User: How does this nanobody sit on its target, the urease accessory protein UreE from Alphaproteobacteria?

Target sequence: MMITLEFEARFLRRKRMLTDCGLPFIVDLPETVSLDAGDAFLLDDGRRVIVRAAAEPVVEIRHKNLAKIAWHIGNRHTPCEIRQDYLVIRRDHVLEDLLVRLGTTLAIAEAPFNPEGGAYGVGRTHGHAH

Starting nanobody: EVQLVESGGGLVQPGGSLRLSCTTSTSLSSISRVGWYRQAPGKQRELVASISSLGPTYYADSMKGRFTISRDNARNTVFLEMNNLTTEDTAVYYCNAKIIEARGPSYDYWGQGTQVTVSS

A model of the two together, with the target as the first chain:
């Protein structure tokens, strides 16, 4: 079974949820967790619910020096997805204005958002909440 | 309870290759994510690679291109193929299995580890 969630909805502790096909289940965790796409819940009956990233409003960011741009985004603690030729953030008018002033090219899109895990790396649990 | 058994470690010369195996006591389909971690003397344990129940793989940046993670569901086994090894790859390598229960704690299960030593 699958559940398709935007980035903010992948931050969970206690919530009644519906799978993509309409099956209800309850999430009730001891601590808030951030789920990555591909993570799976094991239900009480042994079935699994696999998390997928929903398409959502994002900004694709291009620049000759992506490392510099990524540094500015990271300094503001904004979640950022790193692609080979561009960066991705969720829509943020303040940060978008800064990026334009830094000489970036911005493109608005609807796409799955899977930001970098920061110091914890890709594929680690994001089980601590801030 | 999930038990993990690592194998395939050993002594290898620089530039050599090893394949590590992690066999789980339960079906891989019941596990959200299986990962390989390593810990060198005096360093913190670090992620090397992981593979999700959907099949997507993740690699630490320093491992990309040299290491390959894969799974064999029929044998309940996850592999780490390590190529072009250097002395900096010397560590104990641990297998980890993560189970996320919707109504309960997340569980991390660890194997005992397998030693990989790269020396000339």
């Amino acid at each position: 079974m699958m559940i398709t969630l935007e980035f903010e909805a992948r931050f969970l502790r206690r919530k009644r949820m519906l799978t993509d096909c309409g099956l209800p289940f309850i999430v009730d965790l001891p601590e808030t967790v951030s789920l990555d796409a591909g993570d799976a819940f094991l239900l009480d009956d042994g079935r699994r619910v696999i998390v997928r990233a929903a398409a959502e409003p994002v900004v694709e960011i291009r620049h000759k020096n992506l490392a510099k741009i990524a540094w500015h985004i990271g300094n503001r603690h904004t979640p950022c997805e790193i692609r080979q030729d561009y960066l991705v953030i969720r829509r943020d008018h303040v940060l978008e204005d800064l990026l334009v002033r830094l000489g970036t090219t911005l493109a608005i899109a609807e796409a799955p958002f899977n930001p970098e895990g920061g110091a914890y790396g890709v594929g680690r649990t994001h089980g601590h909440a801030h | 309870e999930v038990q993990l058994v690592e194998s395939g470690g050993g002594l290898v010369q620089p530039g050599g290759s090893l394949r590590l195996s992690c066999t789980t006591s339960t079906s891989l389909s019941s596990i959200s994510r299986v990962g390989w971690y390593r810990q060198a003397p005096g360093k913190q344990r670090e992620l090397v690679a992981s593979i999700s129940s959907l099949g997507p793989t993740y690699y630490a940046d320093s491992m990309k291109g040299r290491f390959t993670i894969s799974r064999d569901n029929a044998r309940n086994t996850v592999f780490l193929e390590m190529n072009n090894l250097t002395t900096e790859d010397t560590a104990v390598y641990y297998c980890n299995a993560k189970i996320i229960e919707a109504r309960g704690p997340s569980y991390d299960y660890w194997g005992q580890g397998t030693q990989v030593t790269v020396s000339s």

Model: Every structure and outcome here is computed by a prediction model, with no binding measured. Numbering runs sequentially along each chain, not by an antibody scheme, and residues are the nanobody's unless I assign them to the target.

CDR3 forms backbone hydrogen bonds from Ile100, Ala102 and Gly104 to the target strands bearing Asp28 and Leu42. In CDR1, Arg33 makes a salt bridge with target Asp39, while Ser29 and Ser32 hydrogen-bond to target Arg48 and Ala40. CDR2 rests against target Gly38 and Ile50.

User: What does the first step, S52T/S53W in CDR2, do?

Model: It is predicted to be tolerated, without gain, so it is not kept. Thr52 adds contact with target Asp39, and Trp53 covers target Ala40, Arg48 and Ile50, which serine only grazes. However, the pose shifts and Ile99 leaves target Leu42, perhaps cancelling the benefit.

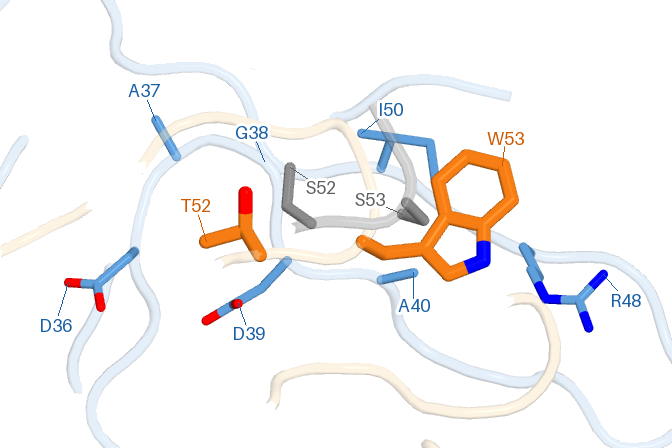
S52T/S53W near target Gly38, Ala40, Arg48 and Ile50, with old side chains gray, new ones orange and target residues blue. Each close-up shows one of several predicted models, with close polar atoms joined by dashes; a bond that most other predictions lack is treated as absent in the text.

User: And R103F in CDR3?

Model: It ranks far worse. Arg103 lies against target Ile26, and although phenylalanine might seem a natural partner for isoleucine, the variant has no reliable placement.

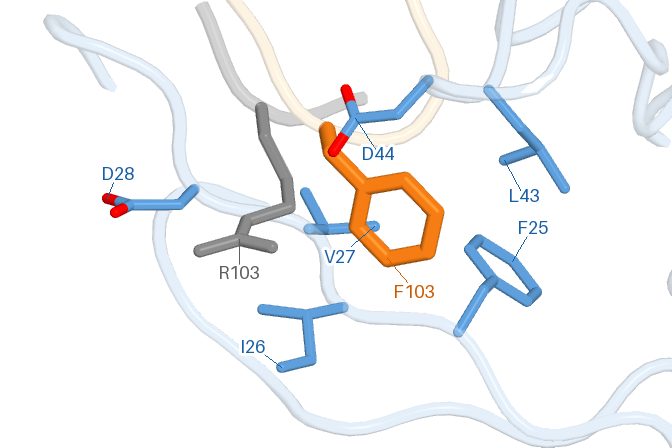
R103F overlaid on the earlier pose, near target Ile26 and Asp28.

User: What about R33D/S50T/Y58H, across CDR1 and CDR2?

Model: The calculation strongly disfavors it, and the binding mode becomes uncertain. Ser50 has no stable contact and Tyr58 only brushes target Ala37, so the clearest loss is Arg33's salt bridge.

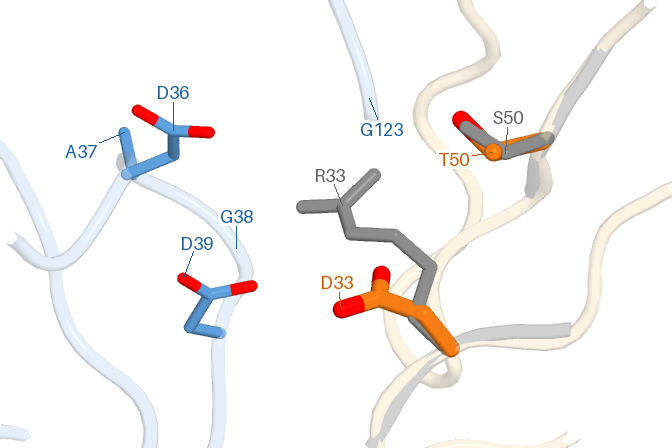
R33D/S50T overlaid on the earlier pose, near target Asp36 and Asp39.

User: How does R33D fare alone?

Model: It is expected to reduce affinity, again with no dependable pose. Aspartate would face target Asp39, probably turning attraction into repulsion. The triple substitution does worse still, suggesting that its other changes add to the cost.

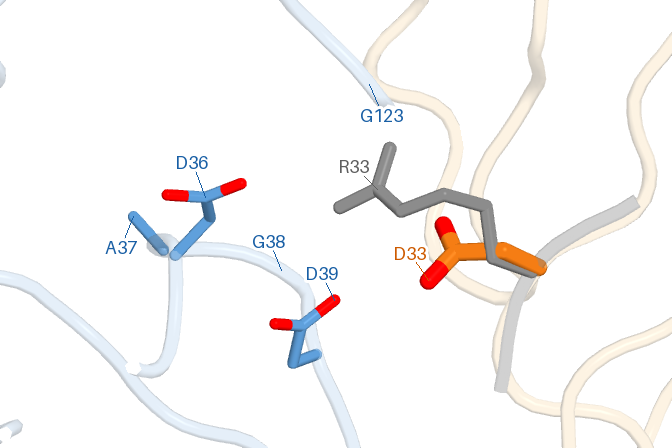
R33D overlaid on the earlier pose, beside target Asp39.

User: What comes of Y58T/I100L, in CDR2 and CDR3?

Model: The ranking hardly moves, and the starting design stays. Despite a shifted pose, Leu100 preserves isoleucine's packing against target Phe41 and its backbone bond to target Leu42, as a similar hydrophobic residue might. Thr58 finds no lasting partner.

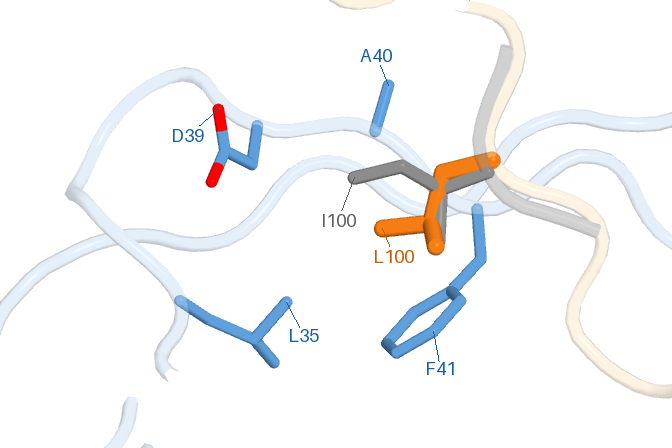
I100L beside target Leu35 and Phe41.

User: And E101W in CDR3?

Model: This substitution is predicted to diminish binding. Glu101 only skims target Leu29 and Leu42. Tryptophan may be too bulky there, but the modelled complex is too uncertain to tell.

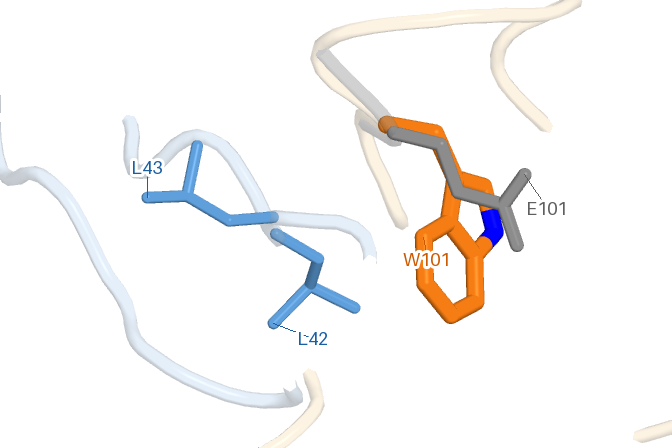
E101W near target Leu42 and Leu43.

User: What about K98R/A102V in the same loop?

Model: The pair ranks worse and cannot be placed with confidence. Lys98 has no regular partner, whereas Ala102 nestles against target Phe41 and bonds to the backbone of target Asp28 and Leu42. Branched valine could crowd that pairing, though its effect is not isolated.

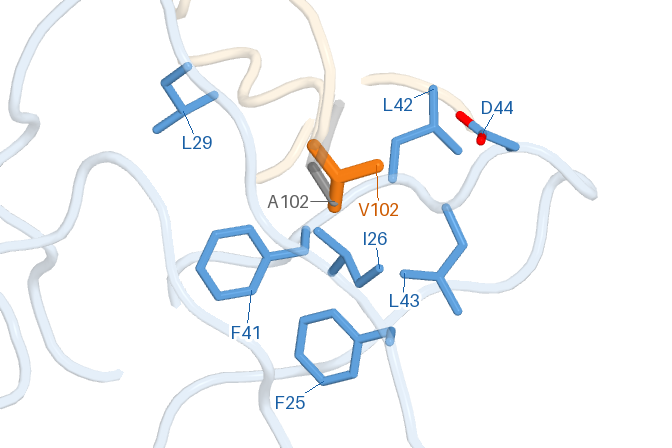
A102V near target Phe41 and Leu42.

User: How does P56I/Y58K in CDR2 do?

Model: It is expected to enhance affinity greatly and becomes the best design so far. Ile56 packs against target Ala37, where proline has no consistent contact. Lys58 trades tyrosine's glancing touch for a salt bridge with target Asp36. Both plausibly suit this target loop, with its neighboring methyl and carboxylate groups, and neither can take sole credit.

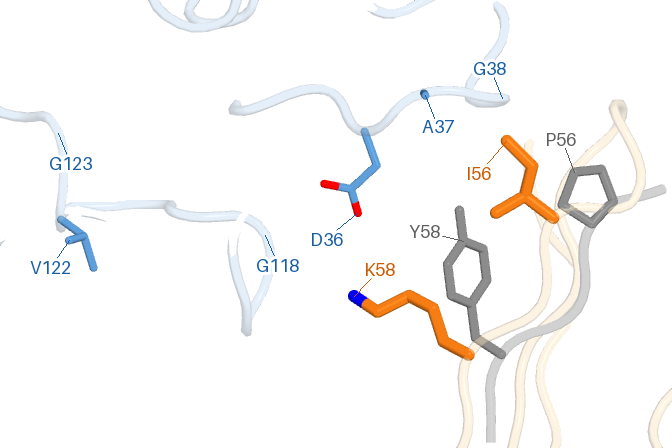
P56I/Y58K beside target Asp36 and Ala37.

User: On that background, what does E101K do?

Model: It ranks about level and is left out. Like glutamate, lysine only brushes target Leu29 and Leu42, which may be why reversing the charge matters little. Elsewhere, Ile100 gains packing with target Leu35 while Ser32 loses it with target Ala40.

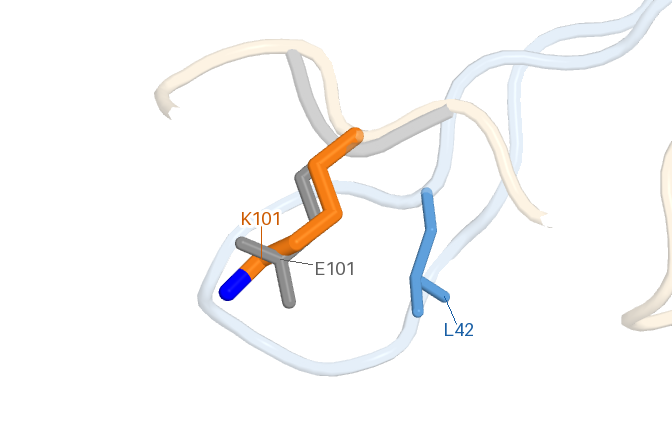
E101K near target Leu42.

User: And I56R/I99L/G104Q, across CDR2 and CDR3?

Model: This step is predicted to be very damaging, leaving no trustworthy pose. It alters the hydrophobic side chains meeting target Ala37 and Leu42, plus the glycine bonded to target Asp28. Glycine may allow a backbone shape that glutamine resists, but any of the three could be responsible.

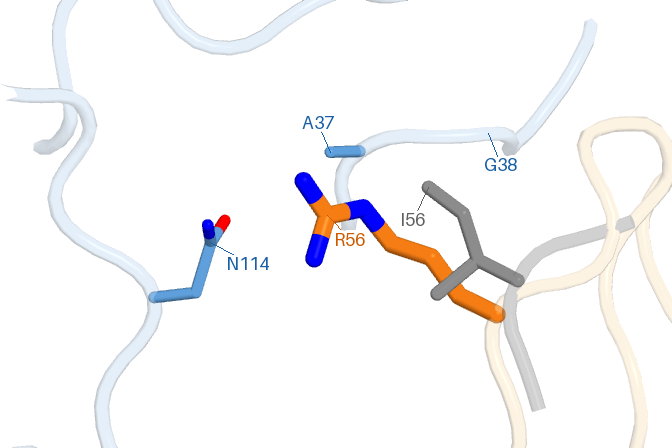
I56R near target Ala37 and Gly38.

User: What happens with S32R in CDR1?

Model: Predicted binding diminishes sharply. In the best design so far, Ser32 hydrogen-bonds to target Asp39 and the backbone of target Ala40. Arginine gives no settled pose, suggesting that a small side chain matters more here than a complementary charge.

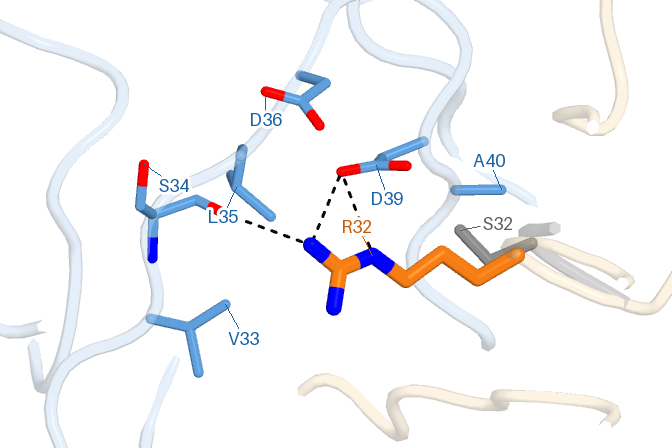
S32R near target Asp36, Asp39 and Ala40.

User: What about S29Y/K58Q/R103D, one in each CDR?

Model: It ranks much worse, with its placement unresolved. Gln58 cannot keep the salt bridge to target Asp36, Asp103 shortens the side chain lying on target Ile26, and Tyr29 adds bulk beside target Arg48. Their costs cannot be separated.

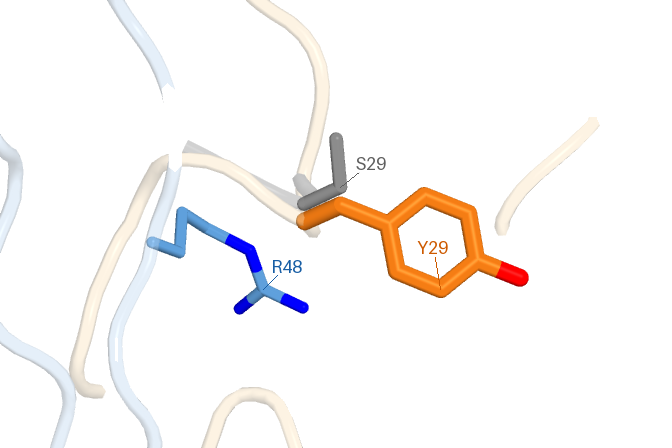
S29Y overlaid on the earlier pose, beside target Arg48.

User: And S30Y/S32T/L54V, in CDR1 and CDR2?

Model: These are heavily disfavored by the calculation. Tyr30 loses serine's faint contact with target Arg48, and Thr32 keeps the hydrogen bond to target Ala40 but not to target Asp39. Val54 still meets target Gly38 and Ile50. The pose also shifts, separating Ile99 from target Leu42 and Ile100 from target Asp39, which may contribute.

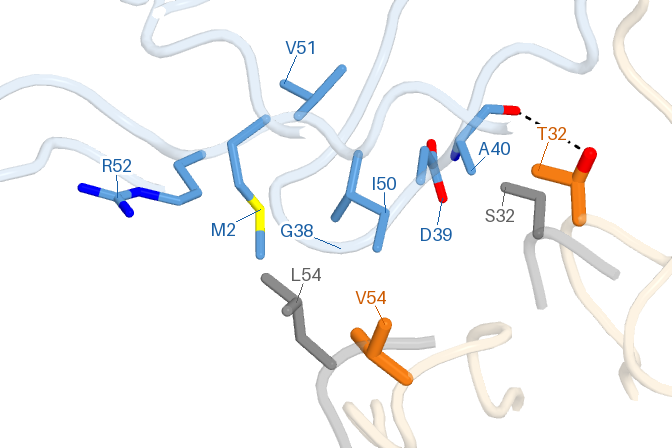
S32T/L54V near target Gly38, Asp39, Ala40 and Ile50.

User: What does P105S in CDR3 do?

Model: It is predicted to boost binding and is carried forward. Serine settles against target Pro30, which proline hardly reaches, although Ile100 loses contact with target Asp39. Removing the rigid ring may let the loop fit more closely.

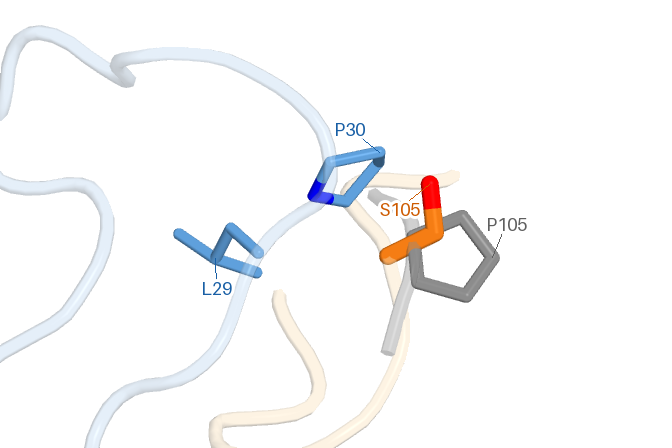
P105S beside target Leu29 and Pro30.

User: How about S29V/S32F/R103F, in CDR1 and CDR3?

Model: The combination is expected to reduce affinity substantially. Val29 adds packing with target Arg48, and Phe103 lies against target Ile26 and Asp28, but Phe32 forfeits serine's hydrogen bonds. Ser53 also loses its backbone pairing with target Gly38, and Ser105 leaves target Pro30. The added packing apparently cannot compensate.

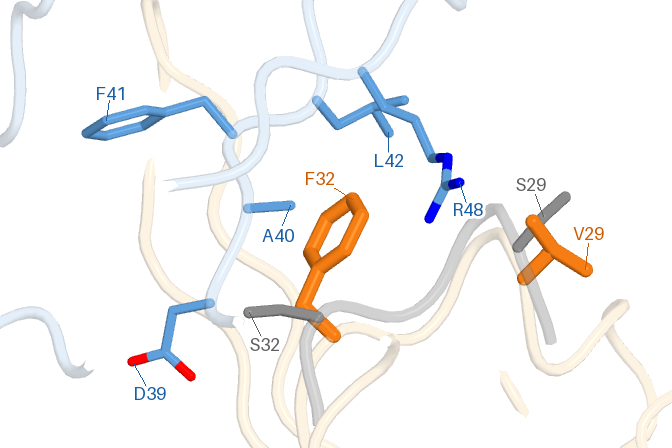
S29V/S32F near target Asp39, Ala40 and Arg48.

User: And S52I in CDR2?

Model: That is predicted to be highly damaging. Ile52 still touches target Gly38, but Ser53 loses its hydrogen bonds to that glycine, bonding to target Arg48 instead, and Leu54 comes off the glycine too. The larger side chain probably pries its neighbors away.

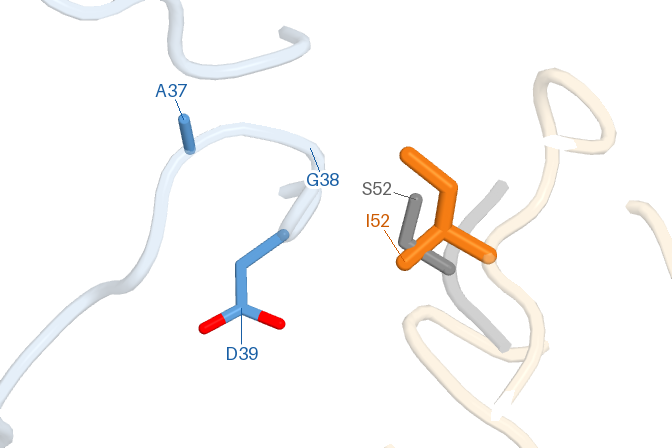
S52I beside target Ala37, Gly38 and Asp39.

User: What about S30N/E101K/S106V, in CDR1 and CDR3?

Model: It ranks better and is kept. Light touches become packing, with Val106 against target Val33 and Lys101 against target Leu42, while Asn30 stays peripheral. Since E101K alone is neutral in an earlier step, the hydrophobic valine pair is a plausible contributor, though unproven.

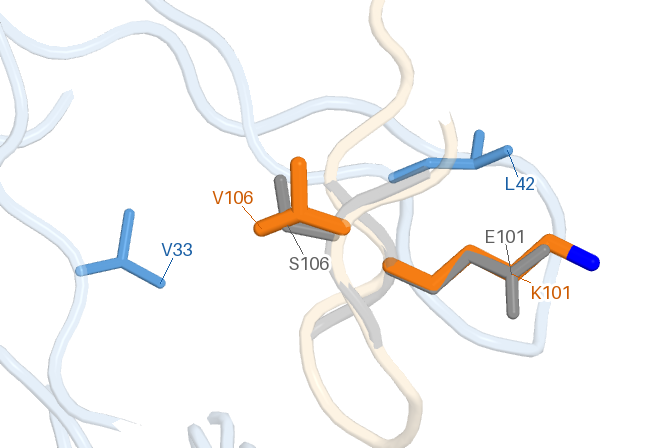
E101K/S106V beside target Val33 and Leu42.

User: Which design is best overall, and what does this target want?

Model: The best carries S30N/P56I/Y58K/E101K/P105S/S106V and ranks far better than the start, with a confidently predicted interface.

Final sequence: EVQLVESGGGLVQPGGSLRLSCTTSTSLSNISRVGWYRQAPGKQRELVASISSLGITKYADSMKGRFTISRDNARNTVFLEMNNLTTEDTAVYYCNAKIIKARGSVYDYWGQGTQVTVSS

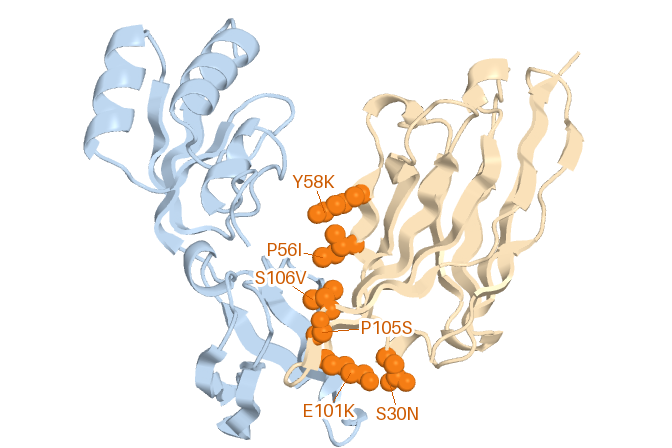
The final complex, with the target pale blue, the nanobody pale orange and side chains that differ from the start as orange spheres.

The predictions favor preserving CDR3's backbone pairing with target Asp28 and Leu42, with Ala102 and Gly104 left small, isoleucine or leucine at 100 against target Phe41, and Arg103 over target Ile26. They favor positive partners for the target's acidic residues, Arg33 for Asp39 and Lys58 for Asp36, and small polar side chains at 32 and 52, close to the target backbone. Around that core, the preferred design sets Ile56, Ser105 and Val106 against target Ala37, Pro30 and Val33, respectively.

They disfavor a negative charge at 33, bulky residues at 32, isoleucine at 52, tryptophan at 101 and phenylalanine at 103. Extra packing appears most useful when the existing hydrogen bonds and salt bridges stay intact.